User: The target is a SnoaL-like domain-containing protein from Gammaproteobacteria.
Target sequence: MAATVTANLSDNLHRALEEHDLNLLLSLYADDADLRVIDQRHPPSTPLELHGKEAITNYFREIFERPLTHRIEEEVVADDHMAFTEACEYADGMRVFCSAMMQLRDGKIVREVDVQAWDETTH
Starting minibinder: SEEMEELRRELRRLFELDPEHARELLEIIEKLARKLAEAKDPFERFQAMREFDMDVTLLALRVSPRTRRIAEQIQRVIFRIYGVSFG

The predicted pose of the binder on its target:
């Protein structure tokens, strides 16, 4: 049961990210899920905090409408957690790397922490 | 909002410390606001944020360490206000 549910979650996550399927992606989150993003402009002391599916929807809607490709590279799946790394690339060659850790409950993402880094434009 | 109050507080601090560069940063912020208002889609919004990020980063390199710290804090607050990450 648990292994089958998490395998389906992994397959759906791969498809949602790679195909920019917003509805599929959001179906993987619990209604009261929390997403925390730490990146070059959101340090650990003041991360980006998104609470609830509405905020998470708005965040991903913006991203999925950019010319950005997503590819999951490394993945670990457990009964109550999933982790992955993701390589993203804009049409102009700017790269973004994301490492995500997700806590799962009843086959849904209830908490997620993303750590991101991107190419600086002034290199 | 808490973020807007933080922004106003940090801008006030910057104007007290380094008014000339505070004016320059405010112009950069106003340009961002105008570009976001004019943006037609999420890609144009992303480009506006990327340009803002570059403008503040370049300003930060030209100023004293104390001014830089406040400018970079303002940069981070703006990213939180708009809820933006690049990936």
């Amino acid at each position: 049961m648990a292994a089958t549910v998490t395998a389906n979650l992994s397959d759906n996550l791969h498809r949602a990210l790679e195909e920019h399927d917003l509805n599929l992606l959001l179906s993987l989150y619990a209604d009261d899920a929390d997403l925390r993003v730490i990146d070059q402009r959101h340090p650990p002391s003041t991360p980006l905090e998104l609470h609830g599916k509405e905020a998470i929807t708005n965040y991903f809607r913006e991203i999925f409408e950019r010319p950005l490709t997503h590819r999951i590279e490394e993945e670990v799946v457990a009964d109550d957690h999933m982790a992955f790394t993701e390589a993203c690339e804009y049409a102009d060659g700017m790269r973004v790397f994301c490492s995500a850790m997700m806590q799962l409950r009843d086959g849904k993402i209830v908490r997620e922490v993303d750590v991101q880094a991107w190419d600086e434009t002034t290199h | 909002s808490e973020e807007m109050e933080e922004l106003r507080r940090e801008l006030r601090r910057l104007f007290e410390l380094d008014p000339e560069h505070a004016r320059e940063l405010l112009e950069i912020i106003e340009k961002l606001a105008r570009k976001l208002a004019e943006a037609k889609d999420p890609f144009e919004r992303f480009q506006a944020m990327r340009e803002f990020d570059m403008d503040v980063t370049l300003l930060a390199l030209r100023v004293s360490p104390r001014t830089r710290r406040i400018a970079e804090q303002i940069q981070r607050v703006i990213f939180r206000i708009y809820g933006v990450s690049f990936g």

Model: Every structure and outcome here is a prediction, with no binding measurements behind it.

User: What does Ser85Gly do in the binder's C-terminal loop?

Model: It ranks worse than the starting design. Ser85 hydrogen-bonds to the target's Asp39 and Gln116 and rests against Tyr59. Glycine keeps only the backbone bond to target Arg66, and the neighboring binder residues lose backbone bonds too. The serine hydroxyl probably helps hold the loop in place.

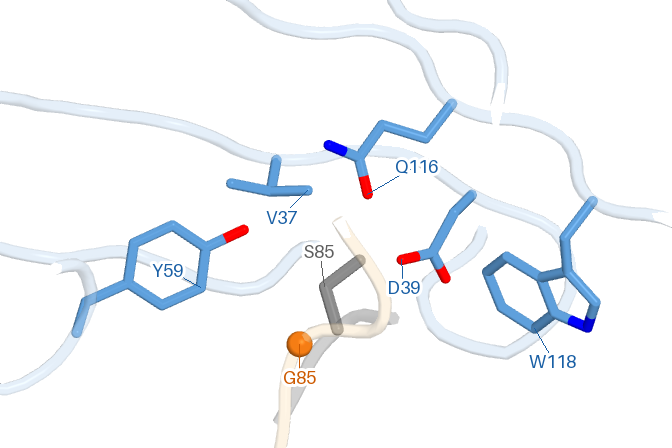
Ser85Gly near target Asp39, Tyr59 and Gln116, with the old side chain gray, the new one orange and target residues blue. In every panel, a dashed line is a polar contact in that particular model; the text counts only contacts that most of the models share.

User: How about Phe46Lys, in helix 3?

Model: This variant underperforms badly in silico. Phe46 lies against the target's Arg66 and Tyr90, whereas the lysine variant has no reliable predicted placement. A flexible, positive chain is probably a poor substitute for a flat ring beside an arginine.

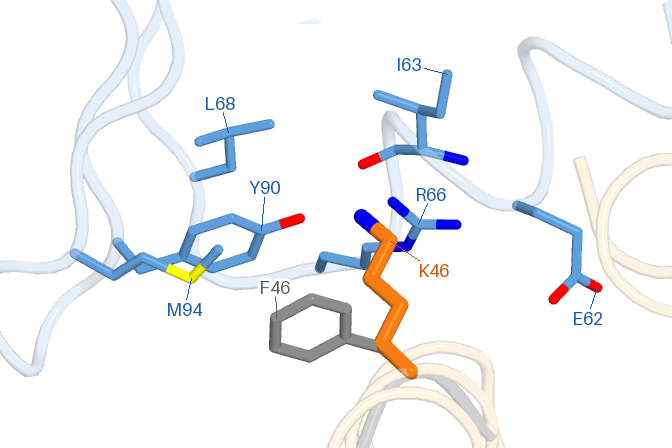
Phe46Lys laid onto the parent's pose, near target Arg66, Tyr90 and Met94.

User: And Asp53Glu, in the same helix?

Model: It is computed to be strongly unfavorable. Asp53 forms a salt bridge with target Arg41 while sitting close to the like-charged Glu120. With glutamate, the docking becomes uncertain. The charge is unchanged, so the extra length may be what disturbs this arrangement.

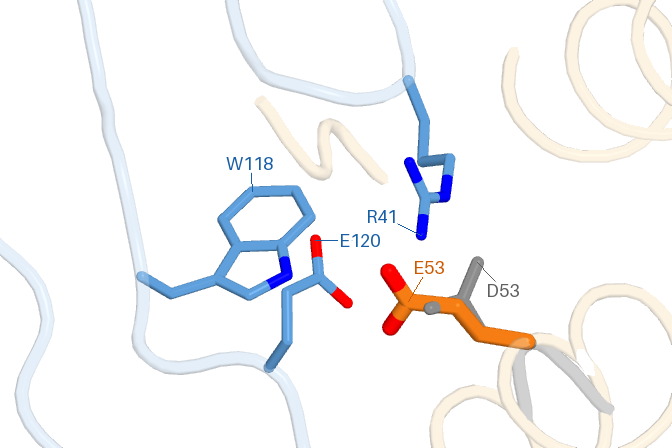
Asp53Glu superimposed on the parent's pose, with target Arg41, Trp118 and Glu120.

User: What happens with Gly87Arg, at the binder's C-terminus?

Model: It outperforms the starting design in silico and becomes the parent. Glycine offers only a backbone hydrogen bond to target Gln116. Arginine keeps that, adds one to Tyr59, runs along Leu68, Cys88, Val96 and Cys98, and forms salt bridges with Glu86 and Asp114, all on the target. Its long stem and positive tip appear to suit a greasy pocket that also holds acids.

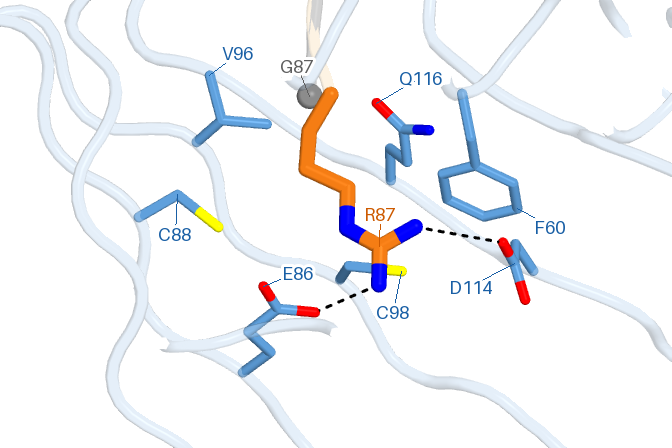
Gly87Arg among target Glu86, Cys88, Val96, Cys98, Asp114 and Gln116.

User: What about Arg50Tyr, in helix 3?

Model: The variant is inferior to the parent by the score. Arg50 pairs with target Asp92 and leans on Met94. Tyrosine still touches Met94 and hydrogen-bonds to the backbone of target Asp119, but this apparently does not make up for the lost salt bridge.

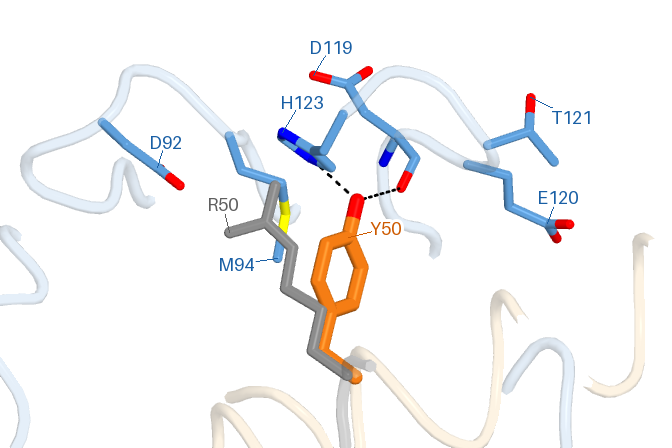
Arg50Tyr with target Asp92, Met94 and Asp119.

User: How does Pro42Asn fare, at the start of that helix?

Model: It ranks worse. Like proline, asparagine touches the target's Glu62 and Glu65, and it even adds a hydrogen bond to Glu65. Binder Ser85, however, loses contact with target Tyr59. These contacts do not clearly explain the result, though proline's rigidity may matter.

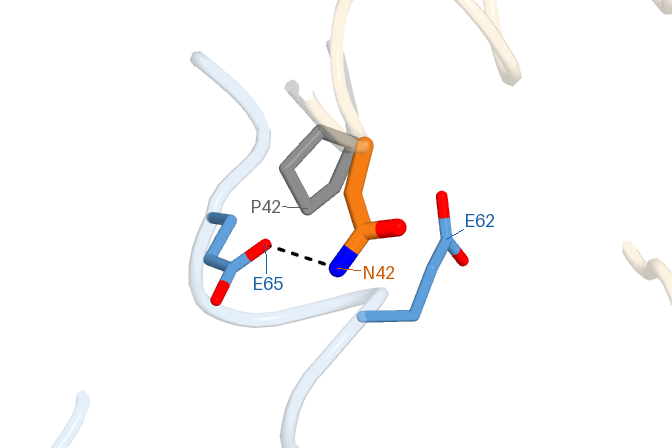
Pro42Asn beside target Glu62 and Glu65.

User: What does Arg87Phe do?

Model: It is far inferior by the score, and no dependable binding mode emerges. A phenyl ring could match the pocket's nonpolar lining, but it cannot replace arginine's salt bridges to target Glu86 and Asp114, which is a likely cause.

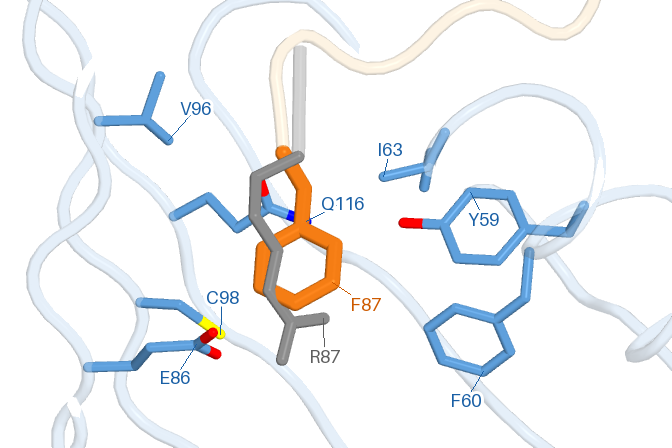
Arg87Phe with target Tyr59, Phe60, Glu86, Val96 and Gln116.

User: And Met54Leu/Phe79Gln, in helices 3 and 4?

Model: Together they rank far worse, leaving the complex poorly defined. In the parent, Met54 only grazes target Thr121, while Phe79 sits against Arg41 and His42. Losing that ring is a plausible explanation, but the variant does not separate the mutations.

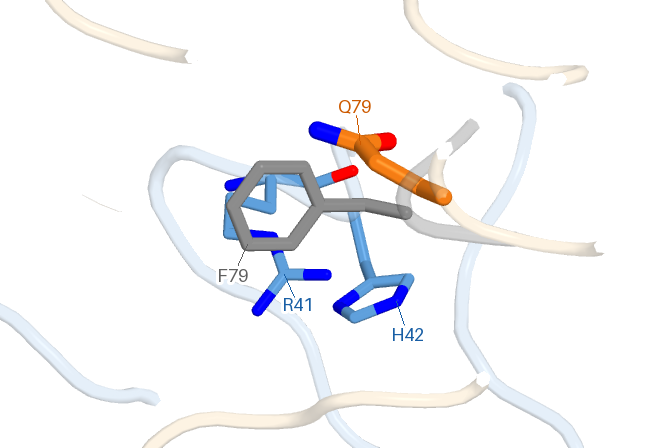
Phe79Gln beside target Arg41 and His42.

User: What about Arg87Leu?

Model: Leucine is computed to be strongly unfavorable. It touches target Ile63 and Gln116, and its backbone now bonds to Arg66 and Tyr90, but arginine's other pocket contacts and salt bridges disappear. Taken with the phenylalanine variant, this suggests that hydrophobic bulk alone is not enough here.

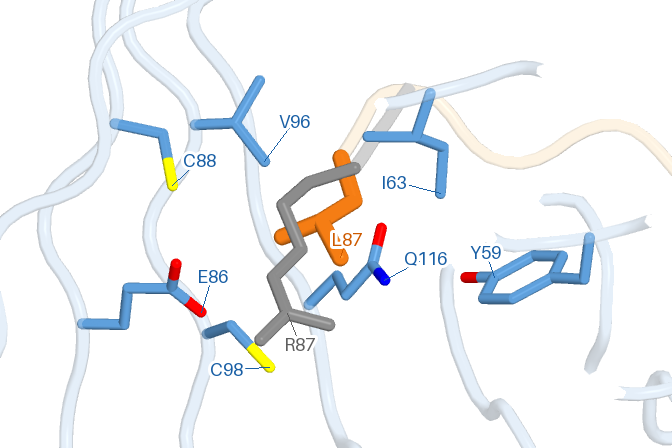
Arg87Leu with target Ile63, Glu86, Val96 and Gln116.

User: How does Met54Arg do?

Model: It ranks better and is carried forward. Methionine just brushes target Thr121, and arginine brushes Thr121 and His123. Such light contacts do not explain the gain, although a positive charge may suit this generally acidic target.

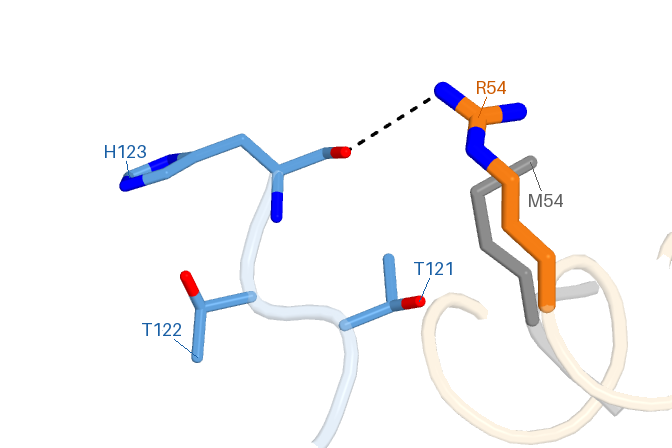
Met54Arg near target Thr121, Thr122 and His123.

User: What comes of Leu58Ser/Phe79Trp?

Model: The pair underperforms the parent by a wide margin in silico. Leu58, in helix 3, rests on target Thr121 and His123, while serine makes no lasting contact. Trp79 retains Phe79's contact with target Arg41 but loses His42. Either loss could be responsible, and some new packing elsewhere does not compensate.

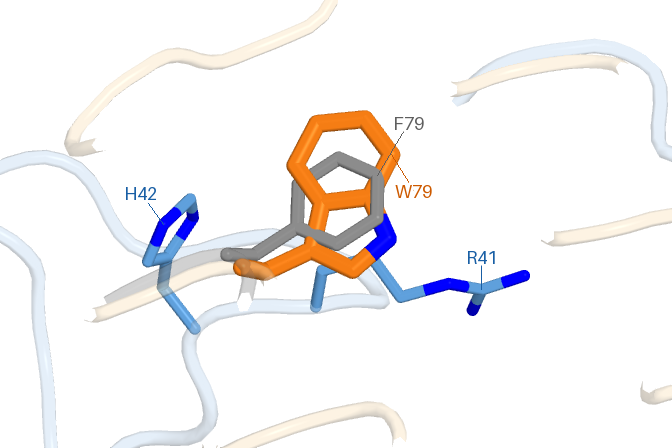
Phe79Trp beside target Arg41 and His42.

User: And Arg8Glu/Phe46Trp?

Model: This variant is superior by the score, so both mutations enter the parent. Position 8, in helix 1, has no persistent target contact with either residue. Trp46 keeps phenylalanine's contacts with target Arg66 and Tyr90 and extends to Pro67 and Asp92. The broader ring plausibly covers this patch better, but without a single-mutation variant neither change can take the credit.

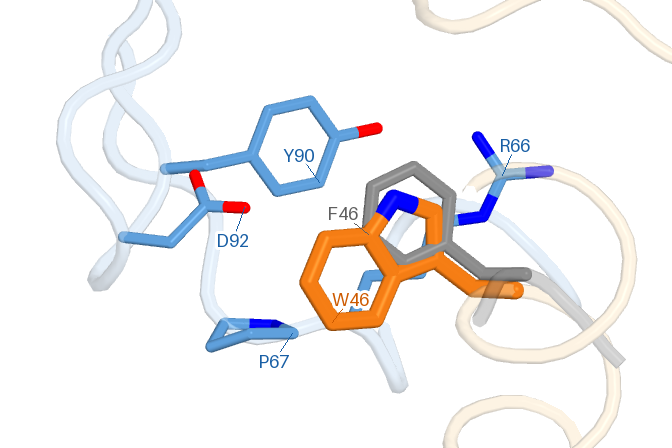
Phe46Trp with target Arg66, Pro67, Tyr90 and Asp92.

User: What does Arg50Pro/Phe86Gly do?

Model: It ranks far worse, with no trustworthy placement on the target. The mutations remove Arg50's salt bridge to target Asp92 and the ring of loop residue Phe86, which lies against target Met94 and Trp118. Proline may also distort helix 3, and these effects cannot be told apart.

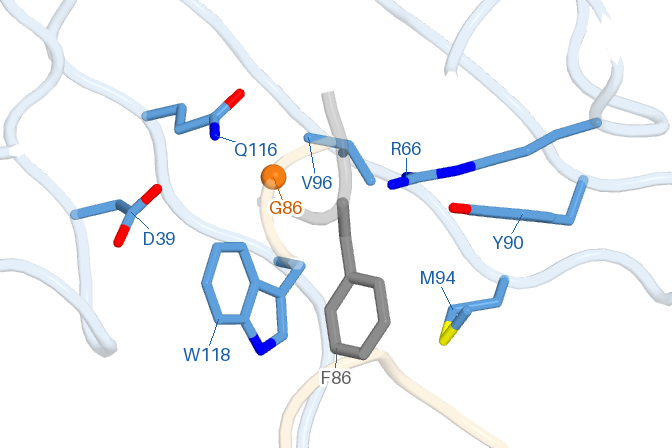
Phe86Gly with target Tyr90, Met94, Val96 and Trp118.

User: How about Phe86Ile?

Model: It is computed to be highly unfavorable. Isoleucine keeps the backbone bond to target Tyr90 and the packing against Met94 and Trp118, and adds Val96. Yet binder Ser85 loses its hydrogen bond to target Asp39, and Trp46 its contact with Asp92. The contacts only partly explain so large a drop; the ring's shape may matter.

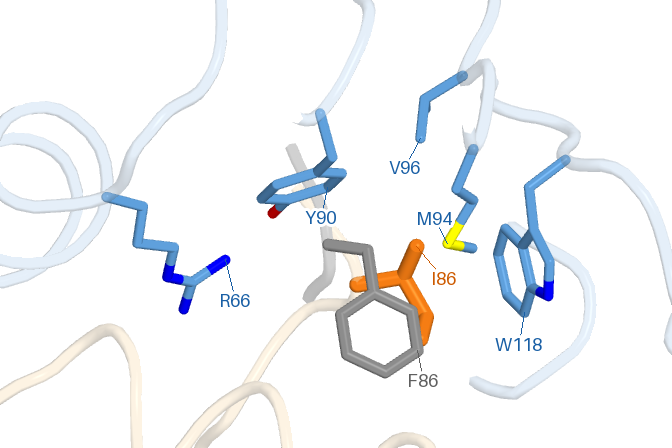
Phe86Ile with target Tyr90, Met94, Val96 and Trp118.

User: And Phe86Leu?

Model: Leucine also underperforms heavily in silico, despite keeping phenylalanine's partners. This time binder Ser85 loses its bond to target Gln116, Arg87 its contact with Leu68, and Trp46 again that with Asp92. Both aliphatic replacements unsettle their neighbors, suggesting that the aromatic ring helps seat the loop.

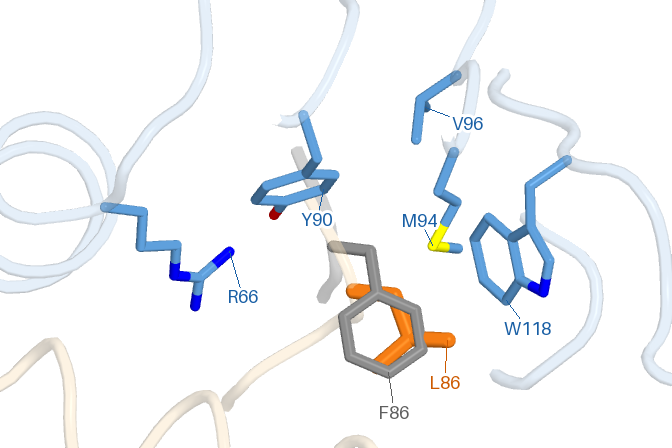
Phe86Leu with target Tyr90, Met94 and Trp118.

User: What about Thr57Asp/Leu61Glu, in helix 3?

Model: The variant is far inferior by the score, and its position on the target is unresolved. In the parent, Thr57 hydrogen-bonds to target Arg41 and touches Thr121, while Leu61 rests on Thr122. The new acids may sacrifice that packing and repel target Glu120, though their separate effects are unknown.

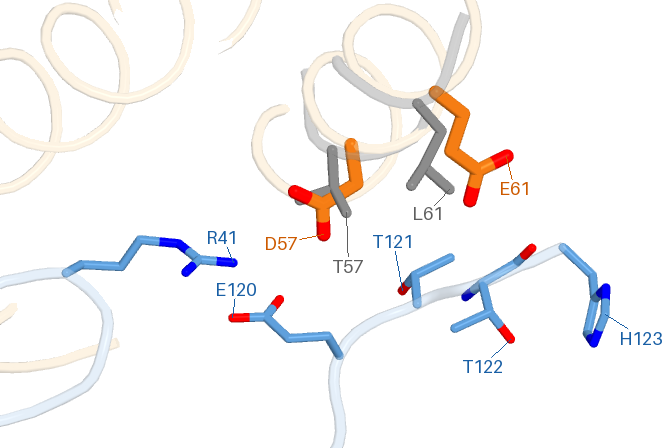
Thr57Asp/Leu61Glu overlaid on the parent's pose, near target Arg41, Glu120, Thr121 and Thr122.

User: Which design comes out best, and what does this target want?

Model: The best carries Arg8Glu/Phe46Trp/Met54Arg/Gly87Arg. It ranks far better than the starting design, and its interface is predicted with confidence.

Final sequence: SEEMEELERELRRLFELDPEHARELLEIIEKLARKLAEAKDPFERWQAMREFDRDVTLLALRVSPRTRRIAEQIQRVIFRIYGVSFR

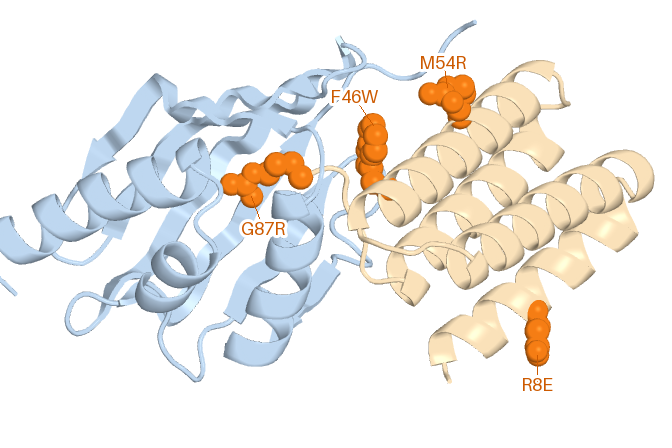
The final complex, with the target pale blue, the binder pale orange and side chains that differ from the start as orange spheres.

In the binder's terminal loop, the predictions favor arginine at 87 to reach target Glu86 and Asp114, phenylalanine at 86 against Met94 and Trp118, and serine at 85 to bond with Asp39 and Gln116.

Along helix 3, they favor proline at 42, an aromatic ring at 46 over target Arg66 and Tyr90, arginine at 50 facing Asp92, a short acid at 53 facing Arg41, and arginine at 54. Binder Thr57, Leu58, Leu61 and Phe79 also seem worth keeping against the target's C-terminal tail and Arg41–His42 loop, though that evidence comes only from paired mutations.

The predictions argue against nonpolar residues at 87, aliphatic ones at 86, glycine at 85, lysine at 46, a longer acid at 53, and trading the salt bridge at 50 for a hydrogen bond.